# Reshaping a nanobody interface against Protein Mom

The target is Protein Mom from an unclassified member of the Haloferuviridae, or possibly one domain of it. The site combines a helical face, strands and nearby loops.

Target sequence: MTELHLDWCSHDAAKYAVKNWHYSKSMPFGKTLKIGVWENDSFIGSIIYARGASKNIGSPFGLENNVVCELQRVALTNHDTPVSRMLSISRKLLAEKCPKMRCIVSFADTNQDHHGGIYQADNWYFISKTDANRFLSINGEKRHTRSVGKEYGTHSVKKLKNMLGTDDIRYVKSKPKYKYAYPLDNEIRQKLEAMSKPYP

Starting nanobody: QVQLQESGGGLVQPGGSLRLSCAASGLLIKGAHASWYRQAPGKERELVATTNGSGGSTQYADSVKGRFTISRDNAKNTVSLQMNSLKPEDTAVYYCNLATITRSSFRQYWGQGTQVTVSS

A model of the two together, with the target as the first chain:
């Protein structure tokens, strides 16, 4: 039987896991909380939460930002233990270190084969899917269509080319992401049940 | 004191083969993650192959899949890289890396490198 152990780990250990085993190869920004994962005393990866990653992370839930964090990386090599068990233990570690934490959010990238399967297996609540095509590229600068619409009165590429005197304007396809949330207390659980949508 | 010594590099014609070896002293490789990296002149060091500490799992850079094989021999405390069907693009200094990641520590160890030159 595989012996599973999770504990806090160093930045360098988490970085090693991300560089070797996560598709992004990139450490998340912000204040990270880094957990190592061992099977039979062999390091097999890292689970990384981030605090303060977004100024508005708590507002959809009616919560202050300092009681909501994001699960940003699950960087694992081959393993025997289900990811859902690792995530369950990681939440116990998180609750111990951050007893005021009330909710975890995470985003599944639809371009990856892992578009939410781990969250569904771990009984997370599906909250929303982000829109595609929410951005414009103007002379190489990426701008949100709402921001462009406020500034120029339109986000039509044809109109903007005429107004700005450039042909270097195009829509940027943003790939949709699936937002999941996990409650850390019963009050937030009830709120998430009311907000949730059927798994995609 | 942990030391890694690479050997087996040299000059070889395209299509040829070389076997690199990395001998570790002062540390058992059993349970350590072992990797080969390479660095060509003017380029950043890149991961070539890795074998994890739990055993049985290997990963390769796309540019070497099917041609290179990483292996470990815990009894001899060595990690090897079999390189077949060599191309000029494989020319680089090859470095052995060991990573030990316990509950209380993270350590990486690097060898000094061995030159592989693939030229007609």
């Amino acid at each position: 039987m595989t012996e599973l152990h999770l504990d806090w780990c160093s930045h360098d250990a988490a970085k090693y896991a991300v560089k070797n085993w996560h598709y992004s190869k990139s450490m998340p920004f912000g204040k990270t909380l880094k957990i190592g994962v061992w099977e039979n005393d062999s390091f097999i990866g890292s689970i990384i939460y981030a605090r303060g990653a977004s100024k508005n992370i708590g507002s959809p839930f009616g919560l202050e930002n300092n009681v909501v964090c994001e699960l940003q990386r699950v960087a694992l090599t081959n393993h025997d233990t289900p990811v859902s068990r690792m995530l369950s233990i990681s939440r116990k570690l998180l609750a111990e270190k951050c007893p005021k934490m009330r909710c975890i959010v995470s985003f599944a990238d639809t371009n990856q084969d892992h578009h939410g399967g781990i969250y569904q297996a771990d009984n997370w609540y599906f909250i929303s899917k982000t829109d595609a095509n929410r951005f414009l590229s103007i002379n190489g600068e990426k701008r949100h269509t709402r921001s462009v619409g406020k500034e120029y009165g339109t986000h039509s590429v044809k109109k903007l080319k005429n107004m700005l005197g450039t042909d270097d304007i195009r829509y940027v396809k943003s790939k949709p992401k699936y937002k999941y949330a996990y409650p850390l207390d019963n009050e937030i659980r009830q709120k998430l049940e009311a907000m949730s949508k059927p798994y995609p | 004191q942990v030391q890694l010594q690479e050997s087996g590099g040299g000059l070889v014609q395209p299509g040829g083969s070389l076997r690199l070896s990395c001998a570790a002293s002062g540390l058992l490789i059993k349970g350590a993650h072992a990797s080969w990296y390479r660095q060509a002149p003017g380029k950043e060091r890149e991961l070539v192959a890795t074998t994890n500490g739990s055993g049985g799992s290997t990963q390769y850079a796309d540019s070497v899949k099917g041609r290179f094989t990483i292996s470990r021999d815990n009894a001899k405390n060595t990690v090897s890289l079999q390189m077949n069907s060599l191309k000029p693009e494989d020319t680089a200094v090859y470095y052995c890396n060991l990573a030990t990641i316990t509950r209380s520590s993270f350590r990486q160890y690097w060898g000094q490198g061995t030159q592989v030159t693939v030229s007609s």

Numbering runs sequentially along each chain, without an antibody scheme. All structures and binding effects here are computed estimates, not measurements.

Initially, the binder's CDR3 covers target Y16 with A99, I101, F106 and Q108, while its R103 forms a salt bridge with target D41. Binder H33 in CDR1 touches target W21, and S57 in CDR2 hydrogen-bonds to target N78. Every swap below is in the binder.

## G31S/Q59N/F106I

This mutant has lower predicted affinity than the start. G31 and Q59 make little contact, whereas F106 lies against target D12, A13 and Y16. Isoleucine may cover that helix less well, but the mutant has no reliable pose to check.

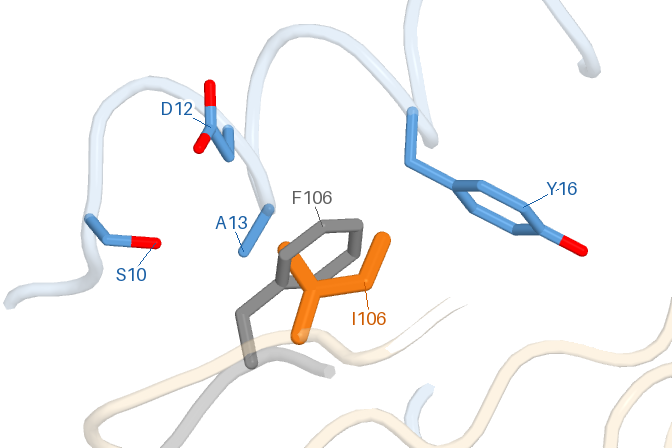
F106I beside target D12, A13 and Y16, with the old side chain gray, the new one orange and target residues blue. The close-ups each come from a single predicted structure, whose polar contacts are dashed; the text follows the consensus of the predictions, so the two can differ.

## H33K/S57K/F106Y

Predicted binding is weaker. Long, charged lysines replace H33, which hydrogen-bonds to the target F43 backbone, and S57, the partner of target N78. The ring at 106 gains a hydroxyl. The pose is uncertain, leaving the cause unresolved.

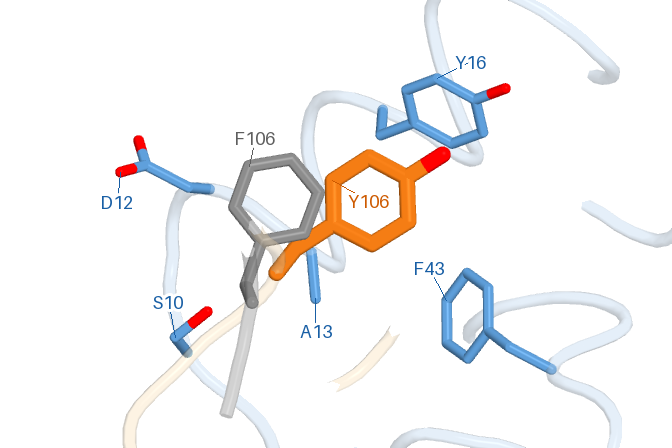
F106Y, laid onto the earlier pose, near target D12, A13 and Y16.

## S57T/T102I/R103Y

The mutant is inferior by the score and cannot be placed confidently. Threonine keeps a hydroxyl at 57, and T102 only grazes target W38. Tyrosine cannot reproduce R103's salt bridge to target D41, although any of the swaps could be responsible.

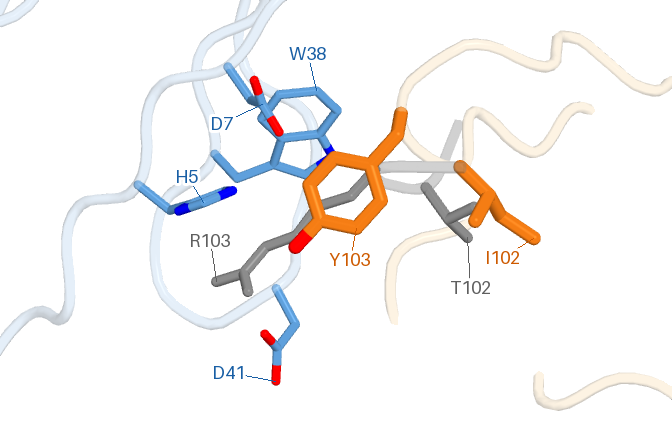
R103Y and T102I near target H5, D7, W38 and D41.

## N52R/F106W

Predicted affinity falls. Both swaps add bulk, one at the edge of target T77 and the other against the target helix. Crowding is plausible, but no dependable pose emerges.

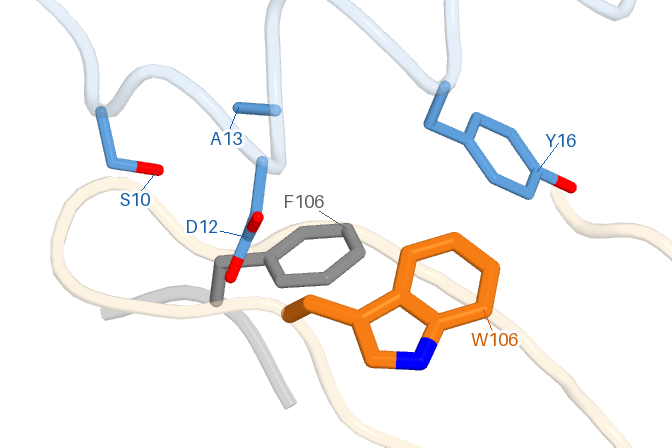
F106W near target D12, A13 and Y16.

## S35N/S54N

Predicted binding is stronger, and both swaps are carried forward. The serines scarcely reach the target, while the longer amides appear to close the gaps. N35 in CDR1 hydrogen-bonds to target Y16, and N54 in CDR2 rests on target I44 and bonds to the target N78 backbone.

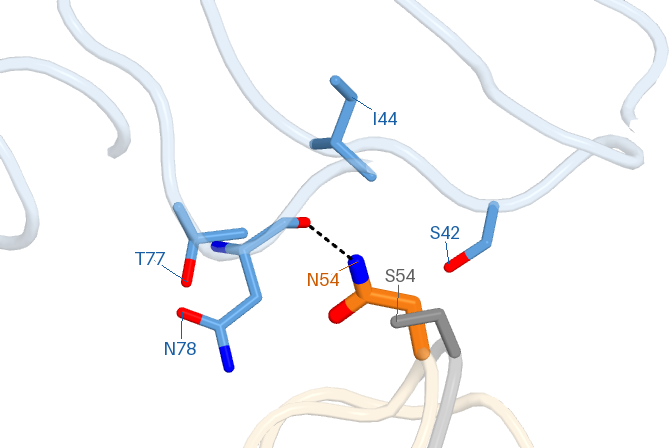
S54N among target S42, I44, T77 and N78.

## H33N

This swap raises predicted affinity and is kept. Asparagine gives up histidine's packing on target Y16 and W21, but retains the bond to the target F43 backbone and adds one to target S42. Binder G53 now also bonds to target S42, and binder Y37 to target N20. A smaller polar side chain may let the surfaces settle together.

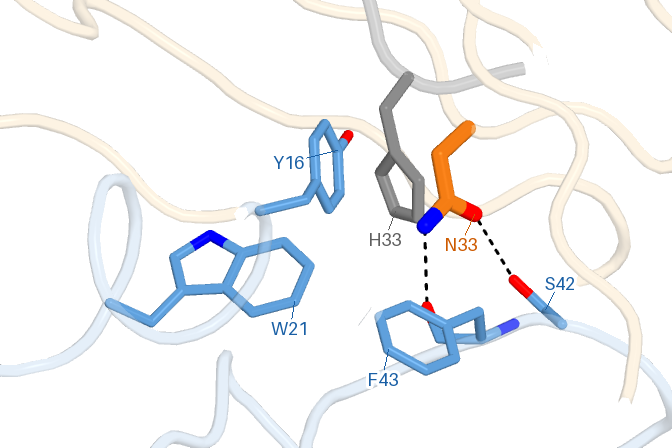
H33N beside target Y16, W21, S42 and F43.

## A32N/N35S/Q108R

Against the H33N design, predicted binding weakens. Position 32 stays out of steady contact, and R108 lies on target Y16 as glutamine did. Returning to serine at 35 removes the hydrogen bond to that tyrosine, a likely contributor to the loss.

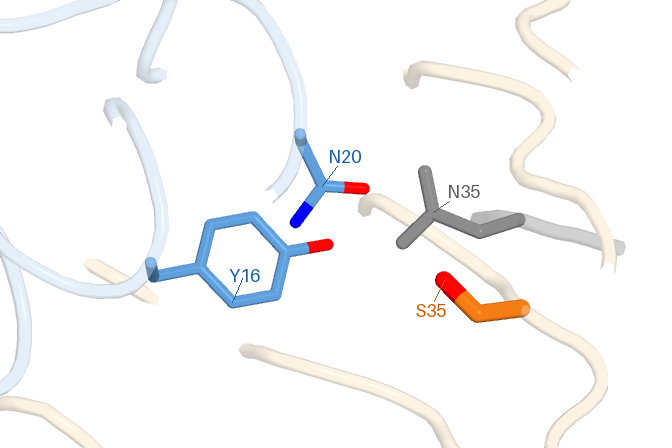
N35S near target Y16 and N20.

## N52Q/R103K/Q108M

By the score, this mutant is inferior. Lysine preserves the salt bridge that R103 by now makes with target D7. However, Q52 shifts from target S42 to T77, M108 largely loses target Y16, and binder Y37 and L47 release target N20. Keeping the charge pair is apparently not enough.

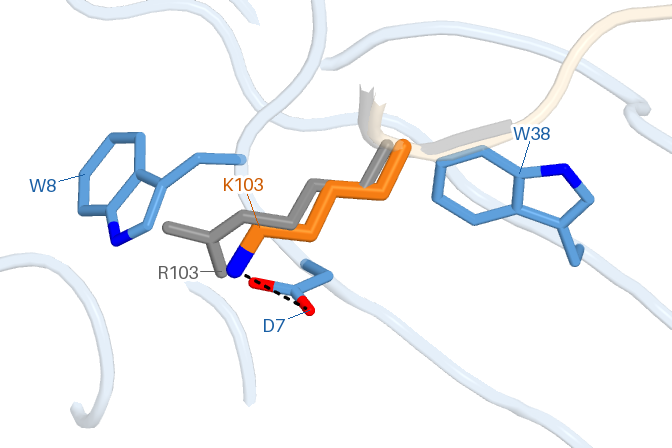
R103K beside target D7, W8 and W38.

## N52T/Q59T/R103P

Predicted affinity is higher, making this the best design so far. Proline gives up the salt bridge and packs against target D7 and W38, perhaps also stiffening CDR3. In CDR2, T59 keeps a hydrogen bond to target T77 and gains packing and a hydrogen bond with target W21, while T52 makes only glancing contact. Binder T50 also bonds to target N20. The swaps share the credit.

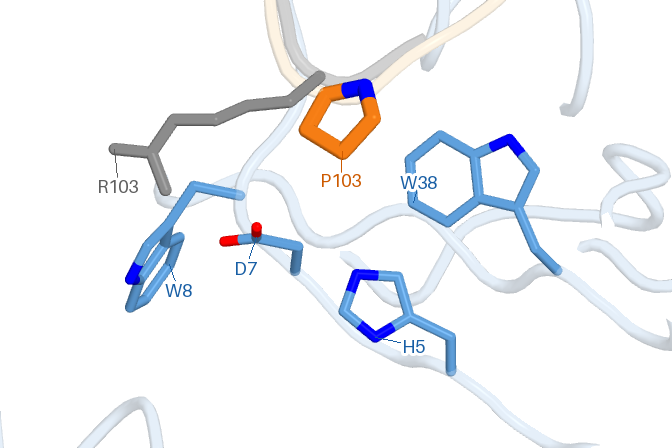
R103P near target H5, D7, W8 and W38.

## N33L/T59H

Predicted binding is weaker than for the P103 design. Leucine touches target Y16, W21 and F43 but cannot hydrogen-bond through its side chain. Histidine stays on target W21 yet loses threonine's bonds to it and to target T77. The added packing seems a poor exchange for these polar contacts.

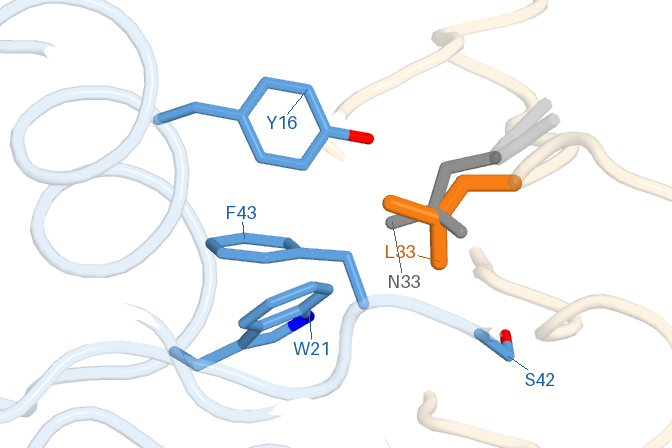
N33L among target Y16, W21, S42 and F43.

## T59Y/P103F

This pair lowers predicted affinity. Tyrosine lies on target W21 without threonine's hydrogen bonds, and phenylalanine retains target D7 but loses W38. Binder N33 and N35 also stop packing on target Y16, suggesting that the large rings shift the interface.

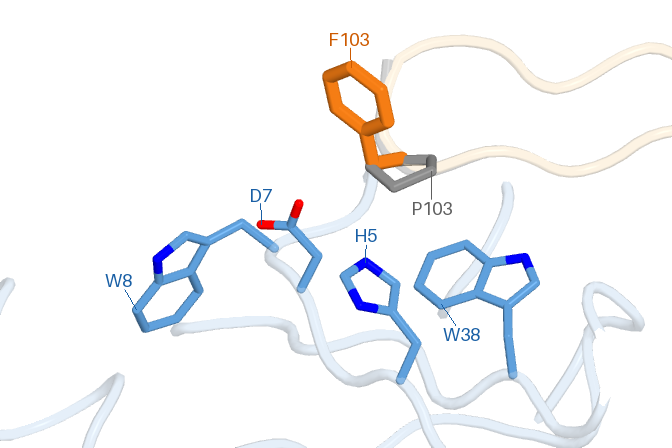
P103F near target H5, D7, W8 and W38.

## G53A

Predicted affinity is essentially unchanged, and glycine stays. Its backbone bond to target S42 gives way to a faint contact from alanine. The added methyl seems tolerated, and that bond may matter little.

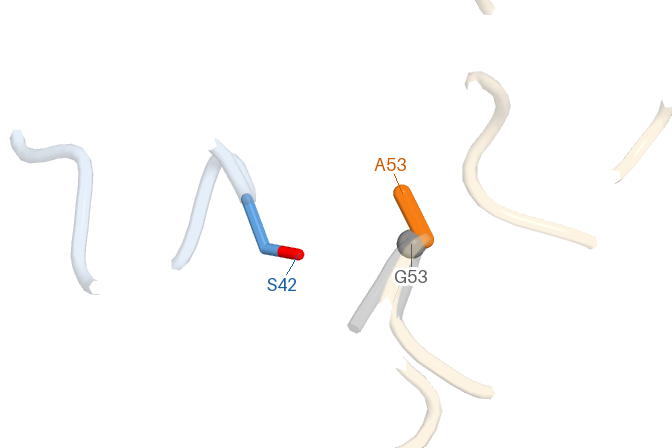
G53A beside target S42.

## N33R/N54L/I101L

Predicted binding is far weaker, with no trustworthy pose. Arginine brings length and charge to the spot beside target Y16 and F43, and leucine replaces polar N54 at target S42. L101 changes the branching of a residue that packs on target Y16 and F43. Their separate effects are unknown.

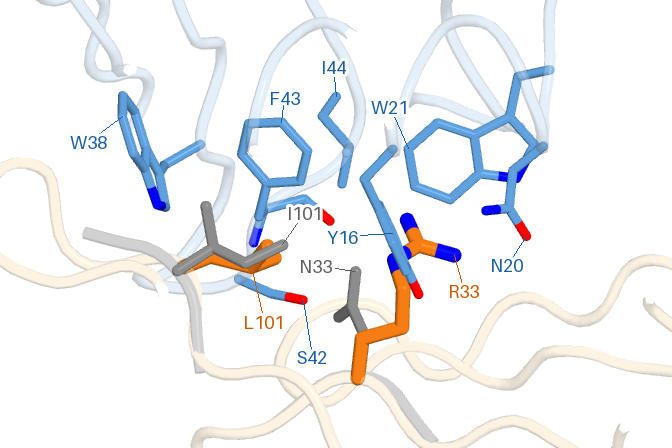
I101L and N33R, laid onto the earlier pose, near target Y16, W21, W38 and F43.

## N33F

This single swap is far inferior by the score. The ring contacts target Y16, W21 and F43, but the bond to the target F43 backbone disappears. So do bonds from binder T50 to target N20 and from binder S57 to the target N78 backbone. Hydrophobic bulk here probably disturbs the surrounding polar network.

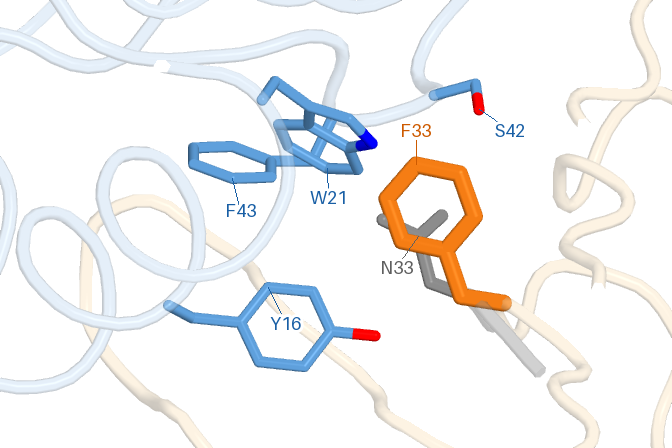
N33F among target Y16, W21, S42 and F43.

## I101F/F106R

Predicted affinity drops sharply. One swap enlarges the residue against target Y16 and F43, and the other replaces the ring on the target helix with a flexible cation. Arginine could in principle pair with target D12, but no reliable pose supports that.

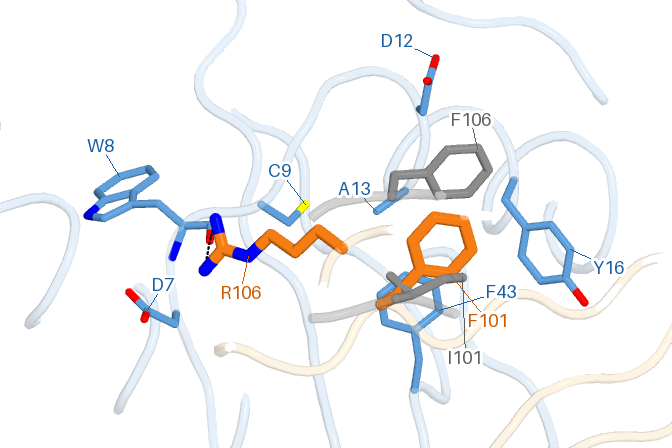
I101F and F106R near target D12, A13, Y16 and F43.

## What this target wants from a binder

The best design overall carries H33N/S35N/N52T/S54N/Q59T/R103P. Its modelled interface is confident, and its predicted binding is far stronger than the start's.

Final sequence: QVQLQESGGGLVQPGGSLRLSCAASGLLIKGANANWYRQAPGKERELVATTTGNGGSTTYADSVKGRFTISRDNAKNTVSLQMNSLKPEDTAVYYCNLATITPSSFRQYWGQGTQVTVSS

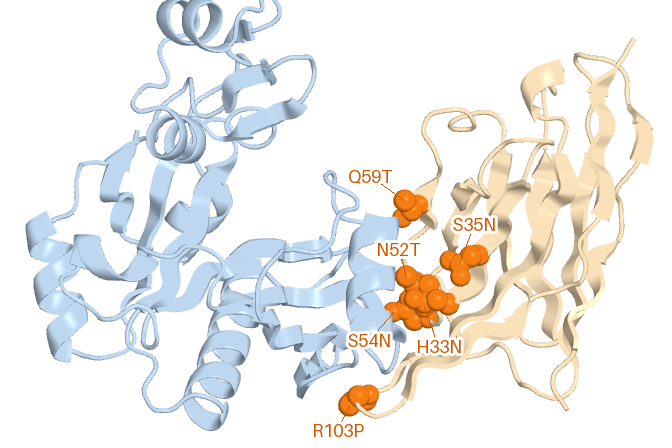
The final complex, with the target pale blue, the binder pale orange and side chains differing from the start as orange spheres.

The predictions favor nonpolar cover for target Y16 and its neighbors, supplied by binder A99, I101 and F106. Every mutant altering 101 or 106 fares worse, though each also carries other swaps. At 103, compact proline against target W38 serves without a salt bridge.

Around this patch, the predictions favor small hydrogen-bonding side chains: binder N33 for the target F43 backbone, N35 for target Y16, T50 for target N20, N54 beside target S42, S57 for target T77 and N78, and T59 for target W21 and T77. They disfavor hydrophobic bulk at 33 most clearly. On evidence from combined swaps, long cations at 33 and aromatic rings at 59 or 103 are also best avoided.